Biochemist: This site mixes charged and greasy side chains, so a binder must cover hydrocarbon without stranding charges away from water. The target is a bacterial carboxymuconolactone decarboxylase-like domain-containing protein, and the binder an antibody Fv.

Target: MLTYKIYNEETAPEYAKETLKGYTKKYGFIPNVMGVAAESQAALETYTNAVEVLGNSTLTPAEQQVLYLTVSYENECKYCVAAHTTVGKMFEVNDEVLNDLRNGKEVKDSKLNELIKFTRLVVKNRGRVNAEQVNAFIEAGYSKGNIFDVITVVATKTISNYINHIVETPVDNAFEANLWQGK

Starting Fv: VH: EVQLVESGPALVKPTQTLTLTCSFSGFSLSSGRNYFSWIRQPPGKALEWLALILIDDPGDYITYSSSLKTRLTISKDTSKSQVVLTMTNMDPVDTATYYCARKKGVVTYDGEPEFLWGRGTLVTVSS VL: QPVLTQPPSASGTPGQRVTISCSGSSSKVGGYEPSWYQQVPGTAPKLLIYGSSNRPSGVPDRFSGSKSATSASLAISGLQSEDEADYYCAARDVSFIAKYVFGGGTKLTVL

In silico complex, binder last:
Amino acid sequence: MLTYKIYNEETAPEYAKETLKGYTKKYGFIPNVMGVAAESQAALETYTNAVEVLGNSTLTPAEQQVLYLTVSYENECKYCVAAHTTVGKMFEVNDEVLNDLRNGKEVKDSKLNELIKFTRLVVKNRGRVNAEQVNAFIEAGYSKGNIFDVITVVATKTISNYINHIVETPVDNAFEANLWQGK
Amino acid sequence: EVQLVESGPALVKPTQTLTLTCSFSGFSLSSGRNYFSWIRQPPGKALEWLALILIDDPGDYITYSSSLKTRLTISKDTSKSQVVLTMTNMDPVDTATYYCARKKGVVTYDGEPEFLWGRGTLVTVSS
Amino acid sequence: QPVLTQPPSASGTPGQRVTISCSGSSSKVGGYEPSWYQQVPGTAPKLLIYGSSNRPSGVPDRFSGSKSATSASLAISGLQSEDEADYYCAARDVSFIAKYVFGGGTKLTVL
């Protein structure tokens, strides 16, 4: 069985050191998935940059956490469900929403629910959605740009979700309060 | 009656460590999310956010101002109903009124969060 | 230096509507769930608006908030003499987890 290093600011390859320092600033520590991802410059930088530019989206930070959790649920990533539940609380996503997402349920807020439904369709159908499904998303108040923001989130979370599947990344202490046992 | 009371030294010498305590009463920390922040305001100047602790069973989350992170520690003491801020290497520019603020809960379908600020405590840093 | 920009002062006469702006340098700083605080000199700040447009219980409905992608606005209708105070916007810095930024403040004078 291959073992994988969890890099930190001192042990990481030179190309990763500044990026990992950024995670320490952002979270107060380096999430284990990012420490592992530092094995690949492409994986670490692509994920980090994608999350950074998603900050320019009209999707709010809370909505983005909801999406990260939704995609991670669909991809069955225990690490990322725990992480995004914890971070969702920091972005003030309420517990009813977090619990619904962790159980694959619809949420009460009709607009947010349309975001979640569309994202689930994109993940499950590998991007194949029909005109009626797209129209429902737009009519809920999301833009055409948000369609591509959802795709960007799916791609970004696939990087971390799949790394965690291969590595079996241990859940950080900061996220242990929100462990998830799977679907 | 729900209250937040800041306490700590009124005078601190340069290079010393400041310890501030936010004592709370009238509620229990085990009853949902509590976001405690420390904020300061130098005399005649703008508010500056320092640190936050989210106290939420089963776990807590802590974050700090980026510029002051190396000098700050926030913690809780549930047995004493306190949130504590420690700030190292004090300098005269750190003279300010220090506030503790609390947000309980988040927006839900049927509810709104509760907000409370303490009255503040003036800390002067001088030799 | 503050990341949120407010005008340093504003003024109006009783009964008028006054708007105070708060703009960030990017959507990463200024656009996420802004809040507004009123501070009467010598007192602690009081929350007027949270989550862009929500009023806590006890805040009069003549205070209202709105936002765009990179900015926020506080409106005070039916201006009263007791509204003379300092007003601060605050928002999350979306480049970080749960970090907050305050604007520089606006001194409102009621003429």
């Amino acid at each position: 069985m291959l073992t994988y290093k969890i890099y930190n600011e001192e042990t990481a390859p030179e190309y990763a050191k500044e990026t990992l320092k950024g995670y320490t600033k952002k979270y107060g520590f380096i999430p284990n998935v990012m420490g592992v991802a530092a094995e690949s410059q492409a994986a670490l930088e692509t994920y980090t940059n994608a999350v950074e530019v998603l900050g320019n989206s009209t999707l709010t930070p809370a909505e983005q956490q909801v999406l990260y959790l939704t995609v991670s649920y669909e991809n069955e990533c225990k690490y990322c469900v725990a992480a995004h539940t914890t971070v969702g609380k920091m972005f003030e996503v309420n517990d009813e929403v977090l619990n619904d997402l962790r159980n694959g349920k619809e949420v009460k807020d009709s607009k947010l629910n349309e975001l979640i439904k569309f994202t689930r369709l994109v993940v499950k159908n590998r991007g194949r959605v029909n005109a009626e499904q797209v129209n429902a998303f737009i009519e809920a108040g999301y833009s055409k740009g948000n369609i591509f923001d959802v795709i960007t989130v799916v791609a970004t979370k696939t990087i971390s979700n799949y790394i965690n599947h291969i590595v079996e990344t241990p859940v950080d202490n900061a996220f242990e309060a929100n462990l998830w046992q799977g679907k | 009656e729900v209250q937040l009371v800041e306490s700590g030294p009124a005078l601190v010498k340069p290079t010393q460590t400041l310890t501030l305590t936010c004592s709370f009463s009238g509620f229990s920390l085990s009853s949902g999310r509590n976001y405690f922040s420390w904020i300061r305001q130098p005399p005649g100047k703008a508010l500056e956010w320092l640190a936050l602790i989210l106290i939420d069973d089963p776990g807590d989350y802590i974050t700090y101002s980026s510029s002051l992170k190396t000098r700050l520690t926030i913690s809780k003491d549930t047995s004493k109903s306190q949130v504590v801020l420690t700030m190292t290497n004090m300098d005269p520019v750190d003279t300010a009124t220090y506030y503790c603020a609390r947000k309980k809960g988040v927006v839900t379908y049927d509810g709104e969060p509760e907000f409370l600020w303490g009255r503040g405590t003036l800390v002067t840093v001088s030799s | 230096q503050p990341v949120l920009t407010q005008p340093p002062s504003a003024s109006g006469t009783p009964g008028q509507r006054v708007t105070i702006s708060c703009s960030g340098s990017s959507s990463k700083v200024g656009g996420y769930e802004p809040s507004w605080y009123q501070q009467v000199p010598g007192t602690a700040p009081k929350l007027l608006i949270y989550g862009s447009s929500n009023r806590p219980s006890g805040v009069p409905d003549r205070f209202s908030g709105s936002k765009s992608a990179t900015s926020a606005s506080l409106a005070i209708s039916g201006l009263q003499s007791e509204d003379e105070a300092d007003y601060y916007c605050a928002a999350r810095d979306v480049s970080f987890i749960a970090k907050y930024v305050f604007g520089g403040g606006t001194k409102l004078t009621v003429l």

Structural biologist: Every structure and binding outcome here is computed, not measured. Numbering runs sequentially along each chain. Binder residues carry VH or VL; the rest are the target's.

Biochemist: Consider VH L54I + VH P58I + VL R92Y. The leucine contacts K89 and M90, the proline A177, and the arginine F91, the M90 backbone and, through a salt bridge, E92. Does predicted binding rise, fall or hold?

Structural biologist: It falls sharply, with no reliable pose. Losing the salt bridge may contribute, but the mutations can't be separated.

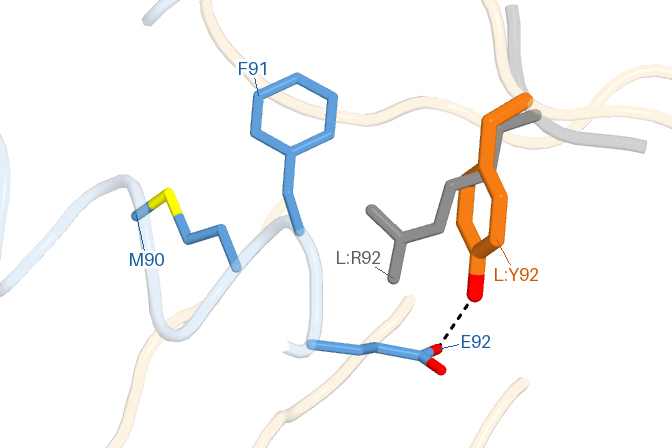
VL R92Y beside target M90, F91 and E92, with the old side chain gray, the new orange and the target blue. In every panel, a dashed line is a polar contact in that particular model; some don't hold up in repeat predictions, and the text doesn't count them.

Biochemist: VL I97 hydrogen-bonds to K26 and nestles against Y27, V87, M90 and F91. Tell me whether VL I97L improves predicted affinity.

Structural biologist: It does, giving a new baseline. Leucine keeps only Y27 and V87, while VL A98 reaches F91 and VH Y61 hydrogen-bonds to N178. Moving the side chain's branch may let the loop settle better.

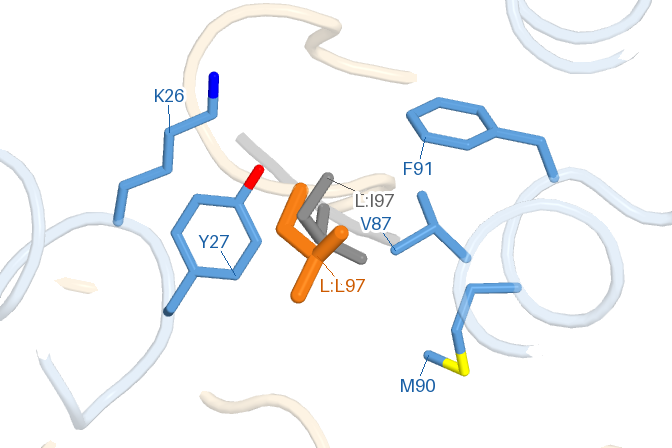
VL I97L with K26, Y27, V87, M90 and F91.

Biochemist: VH V107 makes a backbone hydrogen bond to N94, and VL F96 leans on K25. Tighter or looser after VH V107I + VL F96I?

Structural biologist: Much looser, by prediction. No dependable pose emerges, so contacts can't explain it.

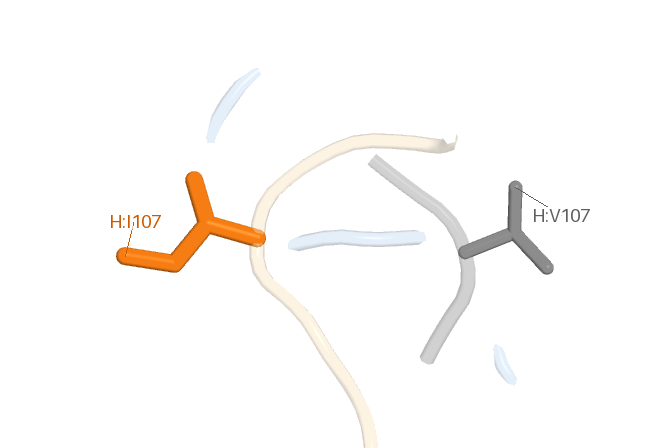
VH V107I, overlaid on the earlier pose.

Biochemist: VL G31 grazes the stretch around T60, and VL A98 contacts M90 and F91. With VL G31L + VL A98P, would binding strengthen?

Structural biologist: Yes, it is predicted to, and both mutations join the baseline. Neither new residue touches the target steadily, but the binder shifts, bringing VL Y32 onto F91 and VH Y109 onto V97. Both replacements restrict the backbone, so loop shape may be responsible.

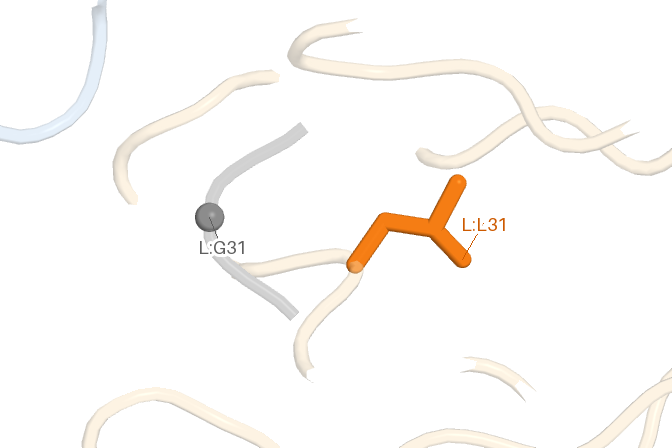
VL G31L, with the old binder overlaid on the new pose.

Biochemist: Consider VH V107K, where valine now rests on E92 and hydrogen-bonds to it through the backbone. What happens to predicted binding?

Structural biologist: It drops. The binder moves, and the lysine pairs backbones with E96 instead. Despite nearby acids, its charge finds no salt bridge, which may leave nothing to repay the lost packing.

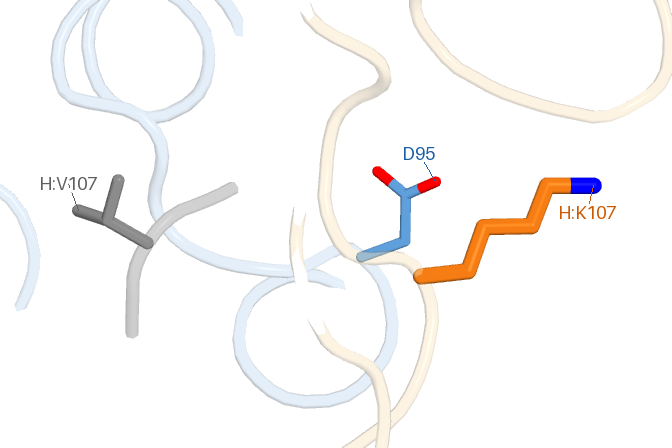
VH V107K near D95.

Biochemist: VH Y61 lies against M90. Does VH Y61A improve predicted affinity?

Structural biologist: No, affinity drops. Alanine still reaches M90, but the pose changes and VL Y32 leaves F91. The larger ring may help seat the binder.

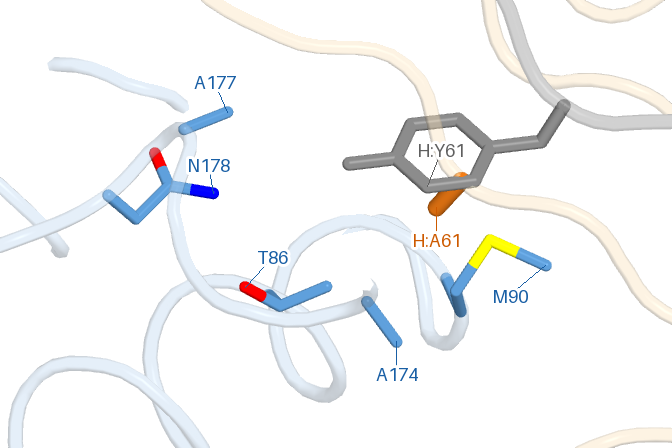
VH Y61A with T86, M90, A174, A177 and N178.

Biochemist: Tighter or looser after VH Y61H + VL E33R + VL F96T? The tyrosine contacts M90, and the glutamate sits near like-charged E92. The phenylalanine now pairs backbones with K26 and fits among Y27, T86, V87, M90 and F175.

Structural biologist: Far looser, the prediction says. In a shifted pose, histidine contacts T86 and M90 and arginine forms a salt bridge with E92, but threonine merely brushes K26 and F91. Emptying that hydrophobic pocket plausibly outweighs the better charge pairing.

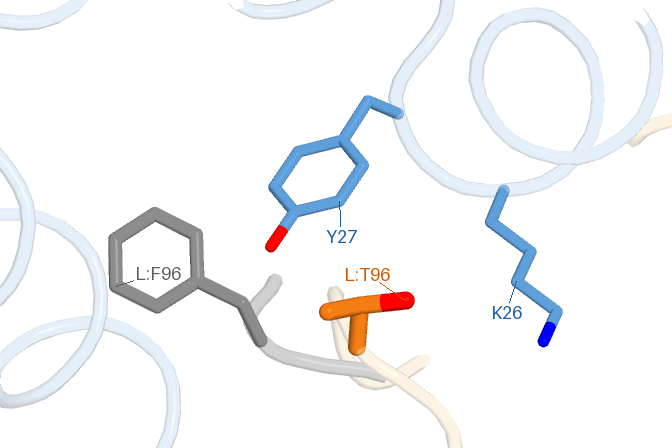
VL F96T beside K26 and Y27.

Biochemist: VH Y61 contacts M90, VH K103 pairs with E92, and VL R92 holds the M90 backbone and touches F91. Would VH Y61F + VH K103R + VL R92M bind more strongly?

Structural biologist: No, predicted binding weakens greatly and the binder shifts. Phenylalanine adds T86 and A174, and arginine preserves the salt bridge. Methionine touches E92 but cannot make the side-chain hydrogen bond to M90, one possible cause.

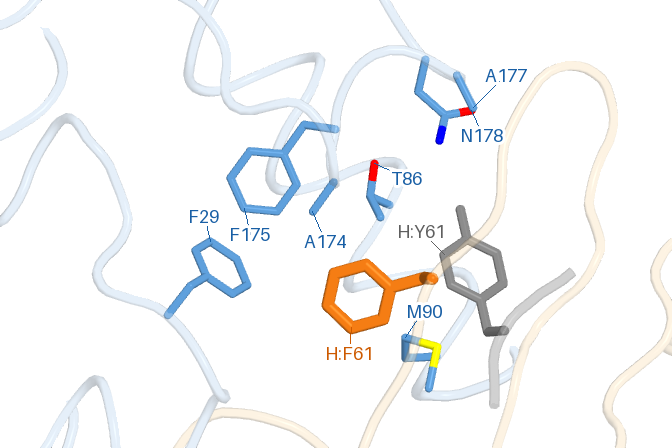
VH Y61F with T86, M90, A174 and F175.

Biochemist: Consider VH R33M + VL S52N + VL V94S. The arginine bonds to the K89 and V93 backbones and pairs with D95, the serine has no stable contact, and the valine skims K26 and F91. Does predicted binding rise, fall or hold?

Structural biologist: It rises, and all three enter the baseline. Methionine lies along K89, N94 and D95, with a backbone hydrogen bond to D95. The new VL residues only graze T60 and K26. Snug packing may be worth more than an exposed salt bridge, though no mutation is isolated.

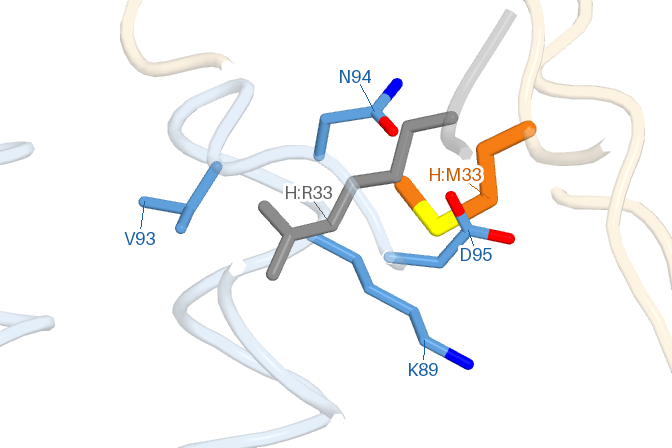
VH R33M with K89, V93, N94 and D95.

Biochemist: VH V107 now tucks against A62, V93 and V97 and pairs backbones with E92 and N94. VL E33 contacts P61 and bonds to the A62 backbone. Does VH V107K + VL E33D improve predicted affinity?

Structural biologist: No, it drops steeply. The pose shifts, lysine has only a backbone bond to E96, and aspartate loses A62, perhaps being too short.

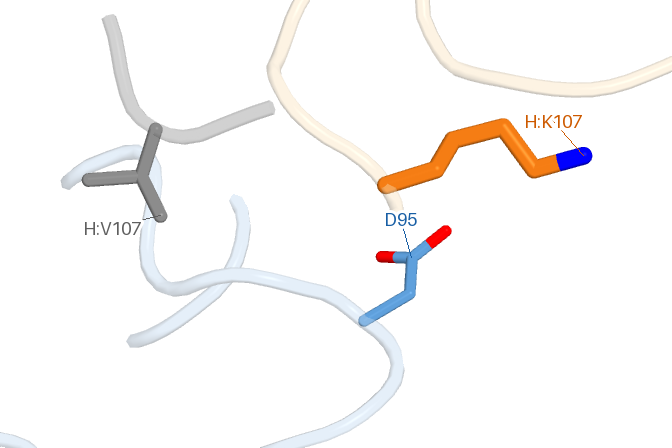
VH V107K near D95.

Biochemist: Tighter or looser after VH V107K + VL D93M? That replaces the same tucked valine and an aspartate with no lasting target contact.

Structural biologist: Predicted to be much looser, without a trustworthy pose. The lysine is suspect, but the methionine's share is unknown.

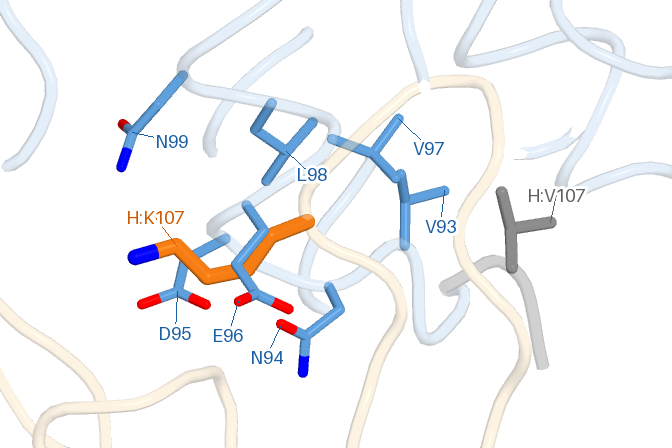
VH V107K on the earlier pose, near V93, N94, E96 and V97.

Biochemist: Would VH V107K + VL G30A + VL L31G strengthen binding? Of those positions, only the valine engages the target steadily.

Structural biologist: No, computed binding weakens greatly. Lysine moves to D95 and E96, alanine makes no steady contact, and glycine skims P61. VH M33 loses N94 and D95, suggesting the disturbance spreads between loops.

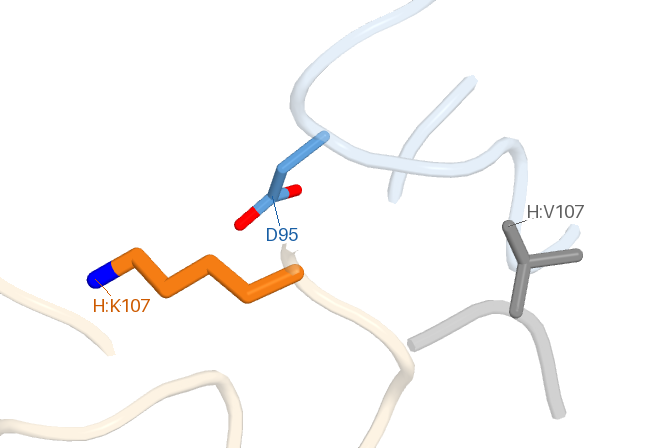
VH V107K beside D95.

Biochemist: Consider VH V106P + VL S95G. The valine rests on E92 and pairs backbones with it; the serine brushes K26. What happens to predicted binding?

Structural biologist: It falls a long way. The binder shifts, proline only grazes N94 and D95, and glycine K26 and F91. Proline lacks a backbone NH and constrains the loop, either of which could break the E92 pairing.

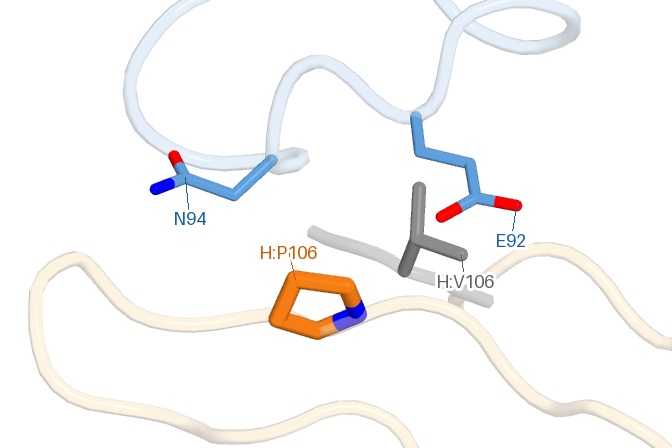
VH V106P with E92 and N94.

Biochemist: VH Y109 lies on E96 and K108 and pairs backbones with D109. VL E33 holds P61 and A62, and VL R92 holds M90 and F91. Does VH Y109E + VL E33D + VL R92L improve predicted affinity?

Structural biologist: No, it plunges. The new glutamate keeps the backbone pairing but faces acidic E96 and D100. Both VL replacements lose their hydrogen bonds, and VL F96 partly leaves its pocket. Repulsion and lost anchors probably combine.

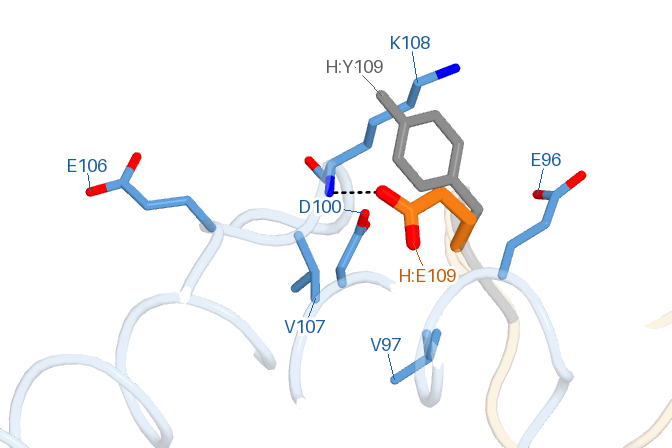
VH Y109E with E96, V97, D100 and K108.

Biochemist: Tighter or looser after VH Y35N + VH G105L + VL R92S? The tyrosine bonds to the K89 backbone and rests on E92, which the glycine skims; the arginine grips M90 and F91.

Structural biologist: Far looser in the prediction, with no credible pose. The shorter side chains may miss their backbone partners, and leucine may crowd the loop.

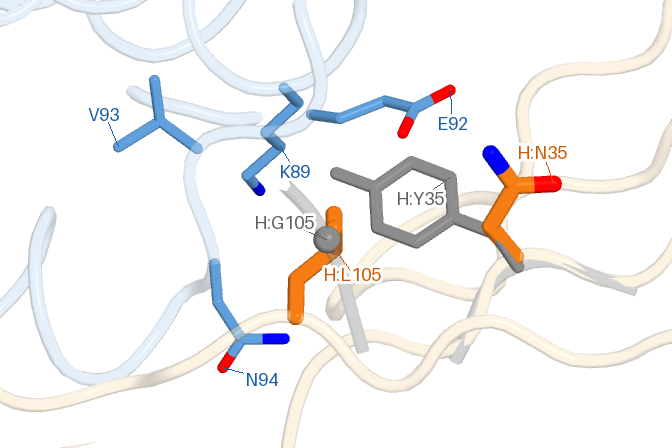
VH Y35N + VH G105L on the earlier pose, with K89, E92, V93 and N94.

Biochemist: If this baseline carried VH V107K alone, replacing the valine against A62, V93 and V97, would binding strengthen?

Structural biologist: No, it is predicted to weaken greatly. Lysine makes just the E96 backbone bond, and VH M33 loses N94. This mutation suffices for a large loss, probably because a long, charged side chain suits that small hydrophobic patch poorly.

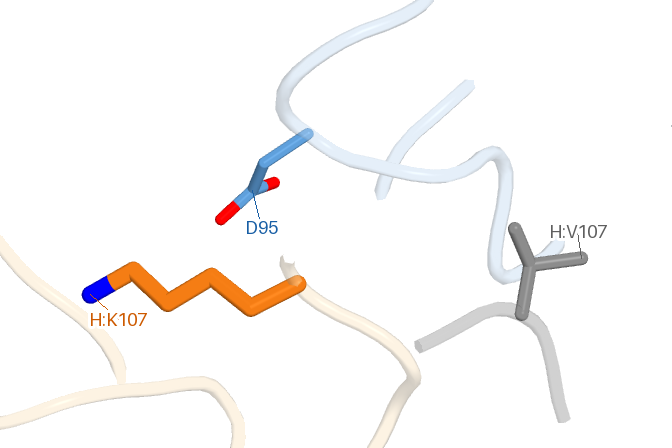
VH V107K close to D95.

Biochemist: Which candidate is best overall?

Structural biologist: The one combining VH R33M with VL G31L + S52N + V94S + I97L + A98P. It has a confidently modelled interface and far better predicted binding than the start.

Final Fv: VH: EVQLVESGPALVKPTQTLTLTCSFSGFSLSSGMNYFSWIRQPPGKALEWLALILIDDPGDYITYSSSLKTRLTISKDTSKSQVVLTMTNMDPVDTATYYCARKKGVVTYDGEPEFLWGRGTLVTVSS VL: QPVLTQPPSASGTPGQRVTISCSGSSSKVGLYEPSWYQQVPGTAPKLLIYGNSNRPSGVPDRFSGSKSATSASLAISGLQSEDEADYYCAARDSSFLPKYVFGGGTKLTVL

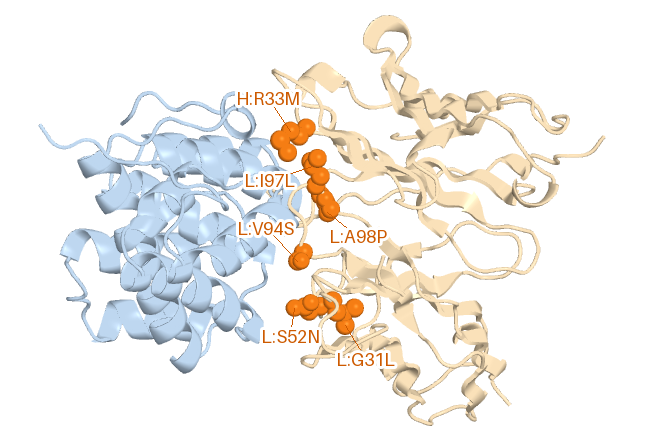
The final complex, target pale blue and binder pale orange, with mutated side chains as orange spheres.

Biochemist: What does this target want from a binder?

Structural biologist: The predictions favor hydrophobic anchors joined by backbone hydrogen bonds. The clearest preferences, from single mutations, are valine over lysine at VH 107, tyrosine over alanine at VH 61, and leucine over isoleucine at VL 97. Combined mutations suggest an aromatic VL F96 in the Y27, V87 and M90 pocket, VH M33 along K89 to D95, and VL P98 beside M90. They also favor polar side chains long enough to reach the target's backbone: VH Y35, VL E33 and VL R92. Avoid shortening those, putting proline at VH 106, or placing an acid at VH 109. Nearby acids alone are no reason to trade a well-packed side chain for a positive charge.